# Edits to a minibinder against a tail fiber assembly protein

The target was a tail fiber assembly protein with the sequence: MKTMKNLQQYIPDEPQLGASVIYLRCEEGKDWYQSQSEFSAETIKLAVNSSGVICALSDDVSRLWPVGLTVVEVDKTNIPEGVSASGEWLFDGTNISRDEVTVAKKEKRRLLNEANSHISSLQDRSDVGVATKSETSQLTDWKKYRIELNNVDTDKAPDITWPEIPA

The starting binder had the sequence: SVAEFTRLLREAAAKYEDPTELTALELQFMLVELIEAGKAQGSEEAATMTVDDMNEVLRIVHRELTEEHMRRLQ

Folding the sequences together gives this model.
Amino acid sequence: MKTMKNLQQYIPDEPQLGASVIYLRCEEGKDWYQSQSEFSAETIKLAVNSSGVICALSDDVSRLWPVGLTVVEVDKTNIPEGVSASGEWLFDGTNISRDEVTVAKKEKRRLLNEANSHISSLQDRSDVGVATKSETSQLTDWKKYRIELNNVDTDKAPDITWPEIPA
Amino acid sequence: SVAEFTRLLREAAAKYEDPTELTALELQFMLVELIEAGKAQGSEEAATMTVDDMNEVLRIVHRELTEEHMRRLQ
Repeated sequence: MKTMKNLQQYIPDEPQLGASVIYLRCEEGKDWYQSQSEFSAETIKLAVNSSGVICALSDDVSRLWPVGLTVVEVDKTNIPEGVSASGEWLFDGTNISRDEVTVAKKEKRRLLNEANSHISSLQDRSDVGVATKSETSQLTDWKKYRIELNNVDTDKAPDITWPEIPA
Repeated sequence: SVAEFTRLLREAAAKYEDPTELTALELQFMLVELIEAGKAQGSEEAATMTVDDMNEVLRIVHRELTEEHMRRLQ
């Protein structure tokens, strides 16, 4: 499978596509445009950063603009369902995997924001003396949930037991 | 500015029958044309566009079109 490492802008001695075009060259000195025909039409091309994060992908290499990235080709059979350039997918040199820790961190943040919104509303009602008995119970439930949620260790992803969201 | 030329490039790409079929090189030529037209009209925003600014515009629009293309293939 072909790889072009760390494509960077350069100025070629003889710019084949014109002087106004931005040219890229890999670490081995091969031009990006001239090298595109070396990629298979039957593979998926990934543009990955130095941490292995998939920043772009396409079945047609000519659709990639991989400045500062490494382009690799991967067999279509090795492409997990749902892969995207969302920043949640990693390439380790052989395999594509979901970055479960990053996904879990995003979910924890989302759930905490939701809990904080409920707590803030219910706390205001309690503070001004208009909270019902039901609302006072809900406030306690949401505060307990927030405590449990803060204790979730997202580094254990995907093996995470999320606390049950209050009713 | 990056934001203005991102908007202009999106608009230009949208005129194509299928913008997701545009290559990176085609988008680059379109962007150069937009910048040169702005310079001809005296736009300071066009006159101050750097290569880094152009790369950022291309990165944004390119990601959008490539994601749409890959979505259709699934």

No binding measurements entered this work, and every structure and outcome was predicted by computation.

## Round 1: Lys47 and Gln54

Carrying lysine in place of Ala47 and glutamine in place of Met54, the binder was predicted to attach more firmly than the starting design, and it became the incumbent. Position 47, in helix 3, made no lasting target contact before or after. In helix 4, Met54 had rested against target Ile22, which glutamine only grazed, so the contacts did not explain the gain.

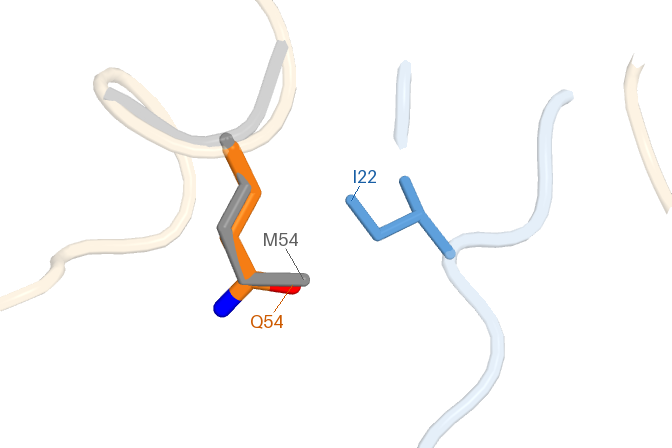
Glutamine in place of Met54 beside target Ile22, with the old side chain gray, the new one orange and the target blue. In every panel, a dashed line is a polar contact in that particular model; a bond that most other predictions lack is treated as absent in the text.

## Round 2: Ile28 and Asp55

With isoleucine in place of Gln28 and aspartate in place of Asn55, the modelled interaction lost much strength against the incumbent, which was retained. Gln28, in helix 2, had lain against target Val21 and Ile22, hydrogen-bonding to Tyr33 and the Ile22 backbone. Isoleucine, whose side chain cannot form such bonds, leaned on target Trp65 instead. In helix 4, position 55 switched its hydrogen bond from target Trp65 to Gln9, and binder Val51 lost contact with target Ile22.

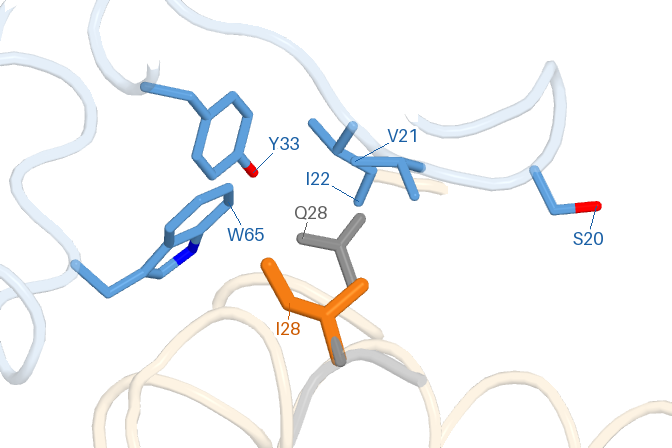
Isoleucine in place of Gln28, with target Val21, Ile22, Tyr33 and Trp65.

## Round 3: Leu21 and Ala63

Following the introduction of leucine in place of Glu21 and alanine in place of binder Arg63, predicted binding was essentially unaltered, and neither edit was kept. Loop position 21 only brushed target Arg63 in either form. Hydrogen bonds disappeared between binder Arg63, in helix 4, and the target Ala85 backbone, and between the binder Thr20 backbone and target Arg63, suggesting that both were dispensable.

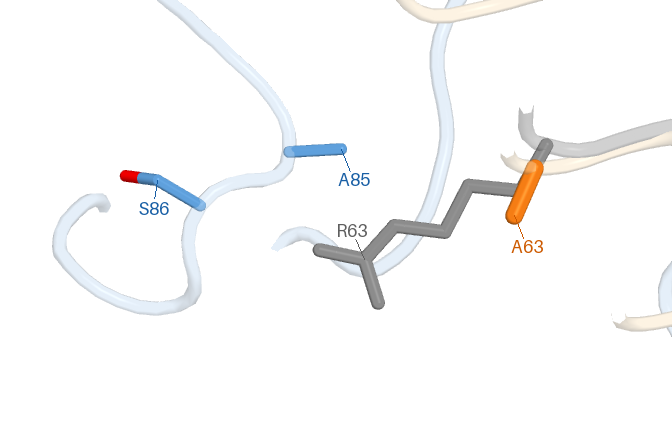
Alanine in place of binder Arg63, with target Ala85 and Ser86.

## Round 4: Ile58 and Phe63

Given isoleucine in place of Leu58 and phenylalanine in place of Arg63, the binder was expected to bind far less readily and was discarded. No reliable bound arrangement emerged. Leu58, in helix 4, had sat against target Trp65, and isoleucine's branching near the backbone may have spoiled that fit, although Phe63 could equally have been responsible.

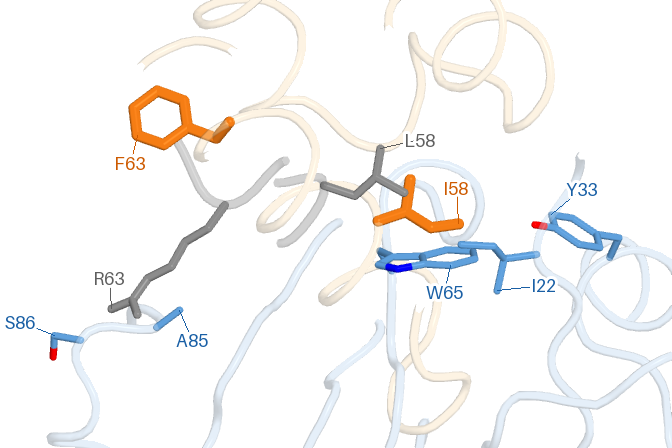
Isoleucine in place of Leu58 and phenylalanine in place of binder Arg63, laid onto the earlier pose beside target Trp65 and Ala85.

## Round 5: Phe28 and Phe63

Carrying phenylalanine in place of both Gln28 and Arg63, the binder was predicted to attach far less firmly, so the incumbent stood. The variant could not be placed with confidence. A bulky nonpolar ring could not have reproduced the hydrogen bonds of Gln28, but the recurrence of Phe63 left the cause uncertain.

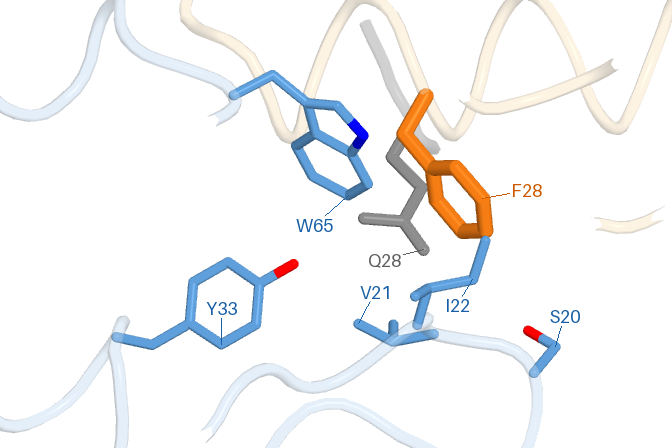
Phenylalanine in place of Gln28, with target Val21, Ile22 and Tyr33.

## Round 6: Leu32 and Lys59

With leucine in place of Val32 and lysine in place of Arg59, the computed interaction gained strength, and the variant became the incumbent. Leu32, in helix 2, met target Ser20 as valine had, while Lys59, in helix 4, skimmed target Trp65 like arginine. Binder Arg63 lost its bond to target Ala85. The contacts offered no explanation, though leucine's greater preference for helices may have helped.

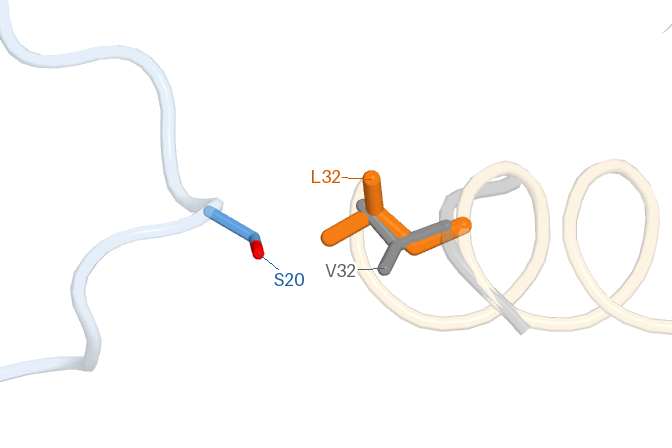
Leucine in place of Val32, with target Ser20.

## Round 7: Ser25 and Ile67

After serine was put in place of Leu25 and isoleucine in place of Glu67, predicted binding was greatly reduced, and both edits were dropped. Leu25, in helix 2, had covered target Leu17, Val21 and Tyr33, while Glu67, in helix 4, had touched target Ala85. No dependable complex was obtained, perhaps because serine was too small and polar for that hydrophobic patch.

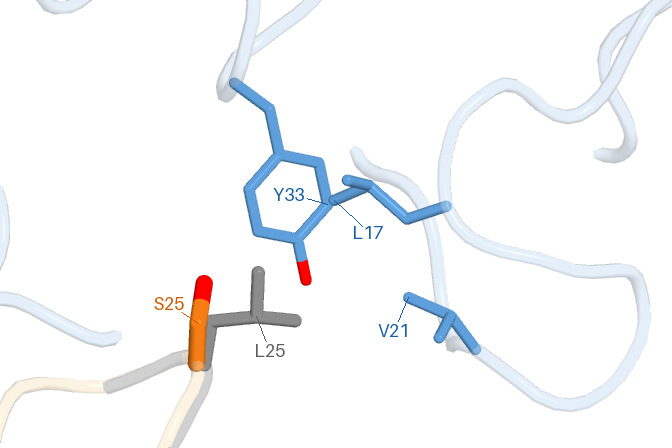
Serine in place of Leu25, with target Leu17, Val21 and Tyr33.

## Round 8: Val58 and Ile66

The binder received valine in place of Leu58 and isoleucine in place of Thr66; it was now expected to bind far less readily and was set aside. Its position on the target became uncertain. Along helix 4, Leu58 had met target Trp65, and Thr66 target Leu57 and Ser58. As in round 4, early branching at position 58 may have hurt, but a second edit again clouded the inference.

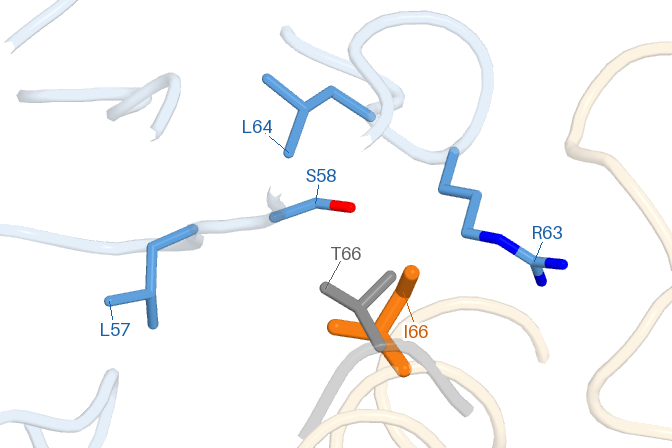
Isoleucine in place of Thr66, with target Leu57 and Ser58.

## Round 9: Ala62 and Ser66

Carrying alanine in place of His62 and serine in place of Thr66, the binder was predicted to attach far more firmly and became the incumbent. His62 had pressed on target Trp65, and Thr66 on target Leu57 and Ser58; their replacements only grazed those partners and target Arg63. New contacts appeared elsewhere in helix 4: binder Lys59 reached target Val67, binder Met70 reached target Asp59, and binder Glu67 hydrogen-bonded to the target Ala85 backbone. The smaller side chains plausibly let the helix seat better, though neither edit was tried alone.

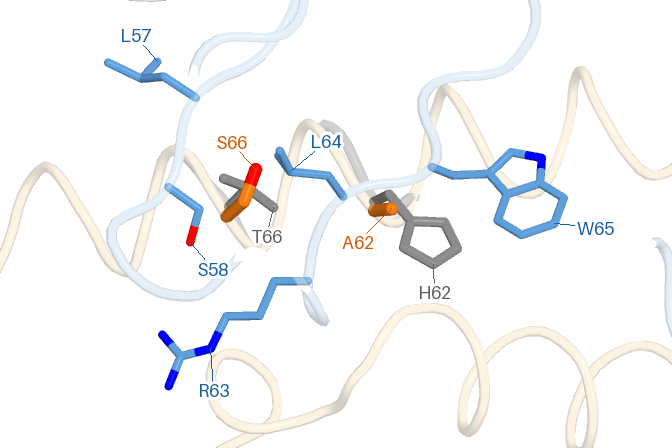
Alanine in place of His62 and serine in place of Thr66, with target Leu57, Ser58, Arg63 and Trp65.

## Round 10: Gly21 and Arg69

With glycine in place of Glu21 and arginine in place of His69, the modelled interaction roughly kept its strength, and the incumbent remained. Glu21's salt bridge to target Arg63 gave way to a bond from the glycine backbone. In helix 4, position 69 traded hydrogen bonds with target Asp59 and Arg63 for a salt bridge to Asp59. The new arginine also lay against the positively charged target Arg63, so attraction and repulsion may have cancelled.

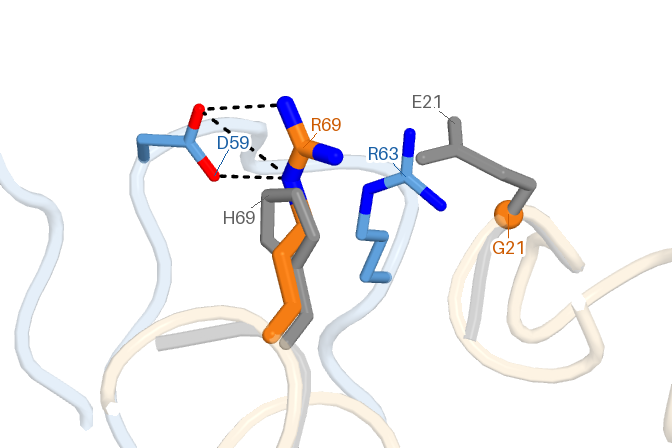
Glycine in place of Glu21 and arginine in place of His69, with target Asp59 and Arg63.

## Round 11: Gln25 and Lys28

Following the introduction of glutamine in place of Leu25 and lysine in place of Gln28, computed binding was sharply reduced, and the variant was rejected. Gln25 scarcely reached target Leu17 and Tyr33, which leucine had covered. Lys28 still lay against target Val21 and Ile22, but bonded to the Ser20 backbone instead of Ile22 and Tyr33. Binder Leu32, Val51 and Gln54 also lost their packing, suggesting that the surrounding interface had loosened.

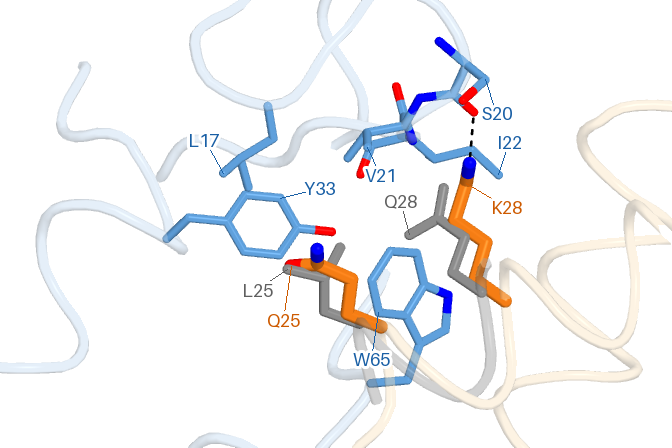
Glutamine in place of Leu25 and lysine in place of Gln28, with target Leu17, Ser20, Ile22 and Tyr33.

## Round 12: Arg59 and Arg69

Given arginine in place of both Lys59 and His69, the binder was expected to bind about as before and was not adopted. Position 59 exchanged packing against target Val67 for a glancing contact with Trp65, and binder Met70 left target Asp59. Arg69 again formed a salt bridge with target Asp59 close to target Arg63, whose like charge may have offset any benefit.

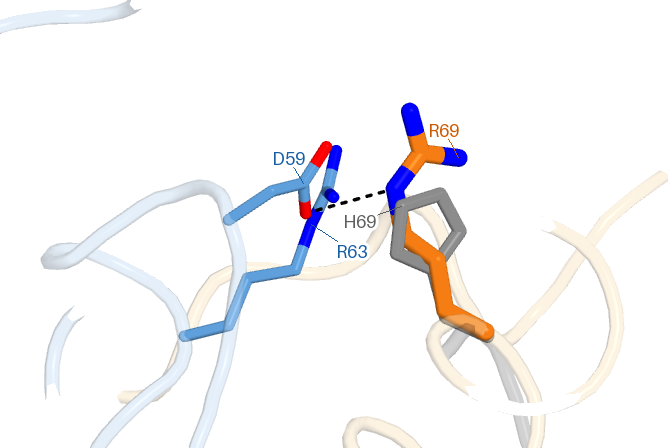
Arginine in place of His69, with target Asp59 and Arg63.

## Round 13: Phe32 and Met73

Carrying phenylalanine in place of Leu32 and methionine in place of Leu73, the binder was predicted to attach with similar firmness, leaving the incumbent unchanged. Phe32 preserved the contact with target Ser20, and Met73, near the end of helix 4, that with target Asp59. Both sites apparently tolerated nonpolar side chains of different shapes.

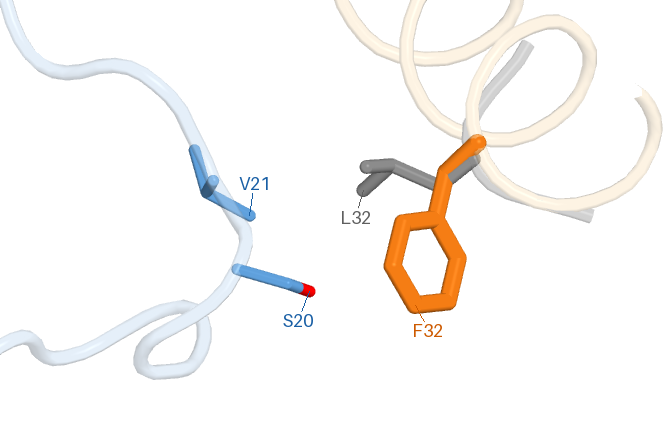
Phenylalanine in place of Leu32, with target Ser20 and Val21.

## Round 14: Lys21 and Gln59

With lysine in place of Glu21 and glutamine in place of Lys59, the computed interaction stayed about as strong, and neither edit was carried forward. Position 21 lost its salt bridge to target Arg63, and binder Leu73 left target Asp59. Position 59 replaced its packing against target Val67 with hydrogen bonds to the Trp65 and Val67 backbones, which may have compensated.

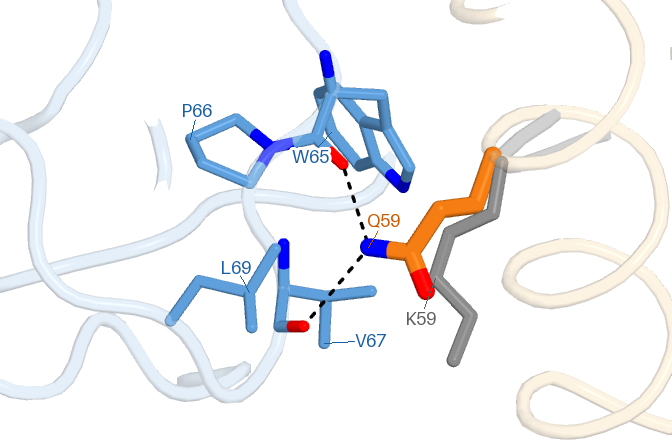
Glutamine in place of Lys59, with target Trp65 and Val67.

## Round 15: Ile28 and Phe58

After isoleucine was put in place of Gln28 and phenylalanine in place of Leu58, predicted binding was reduced, and the incumbent stood. Ile28 touched target Val21 and Trp65 but lacked glutamine's hydrogen bonds. Phe58 kept the contact with target Trp65 and added Ile22, yet this extra packing seemingly could not make up for the missing bonds.

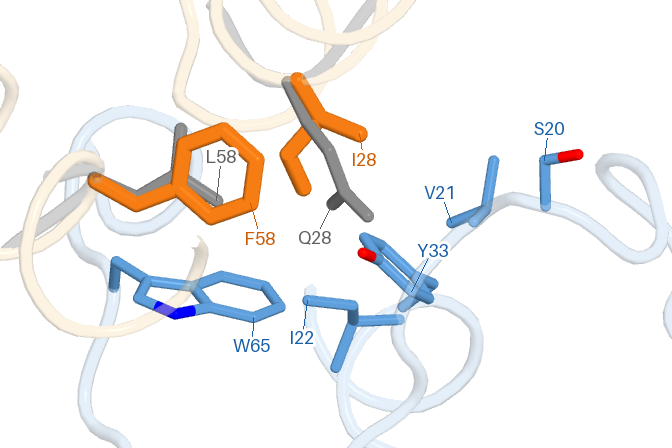
Isoleucine in place of Gln28 and phenylalanine in place of Leu58, with target Val21, Ile22, Tyr33 and Trp65.

## The final design and what the predictions favored

The best design, from round 9, carried Leu32, Lys47, Gln54, Lys59, Ala62 and Ser66, and was predicted to bind far better than the start. Its sequence was: SVAEFTRLLREAAAKYEDPTELTALELQFMLLELIEAGKAQGSEEAKTMTVDDQNEVLKIVARELSEEHMRRLQ

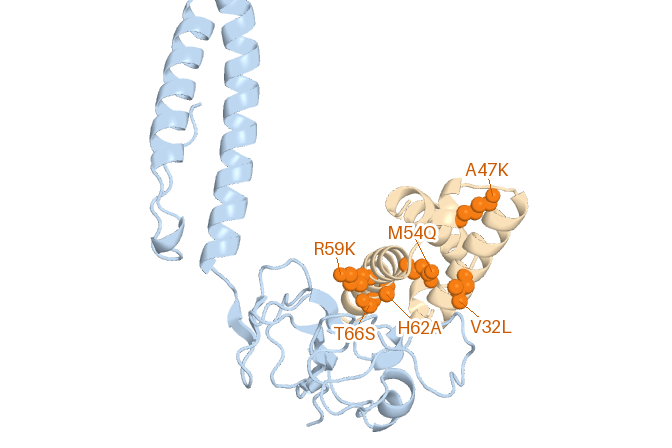
The final complex, with the target pale blue, the binder pale orange and side chains differing from the start as orange spheres.

In binder helix 2, the predictions favored hydrophobic leucine at 25 against target Leu17 and Tyr33, and glutamine at 28 bonding to target Tyr33 and the Ile22 backbone. In helix 4, they favored Asn55 and Leu58 against target Trp65, together with small residues at 62 and 66. Binder positions 21, 32, 59, 69 and 73 were more permissive, and an added salt bridge at 69 brought no evident gain.

The predictions disfavored variants with polar residues at 25, nonpolar or positively charged residues at 28, aspartate at 55, replacements for Leu58, phenylalanine at 63, or isoleucine at 66 or 67. Because edits always came in pairs, each preference at a single position remained an inference.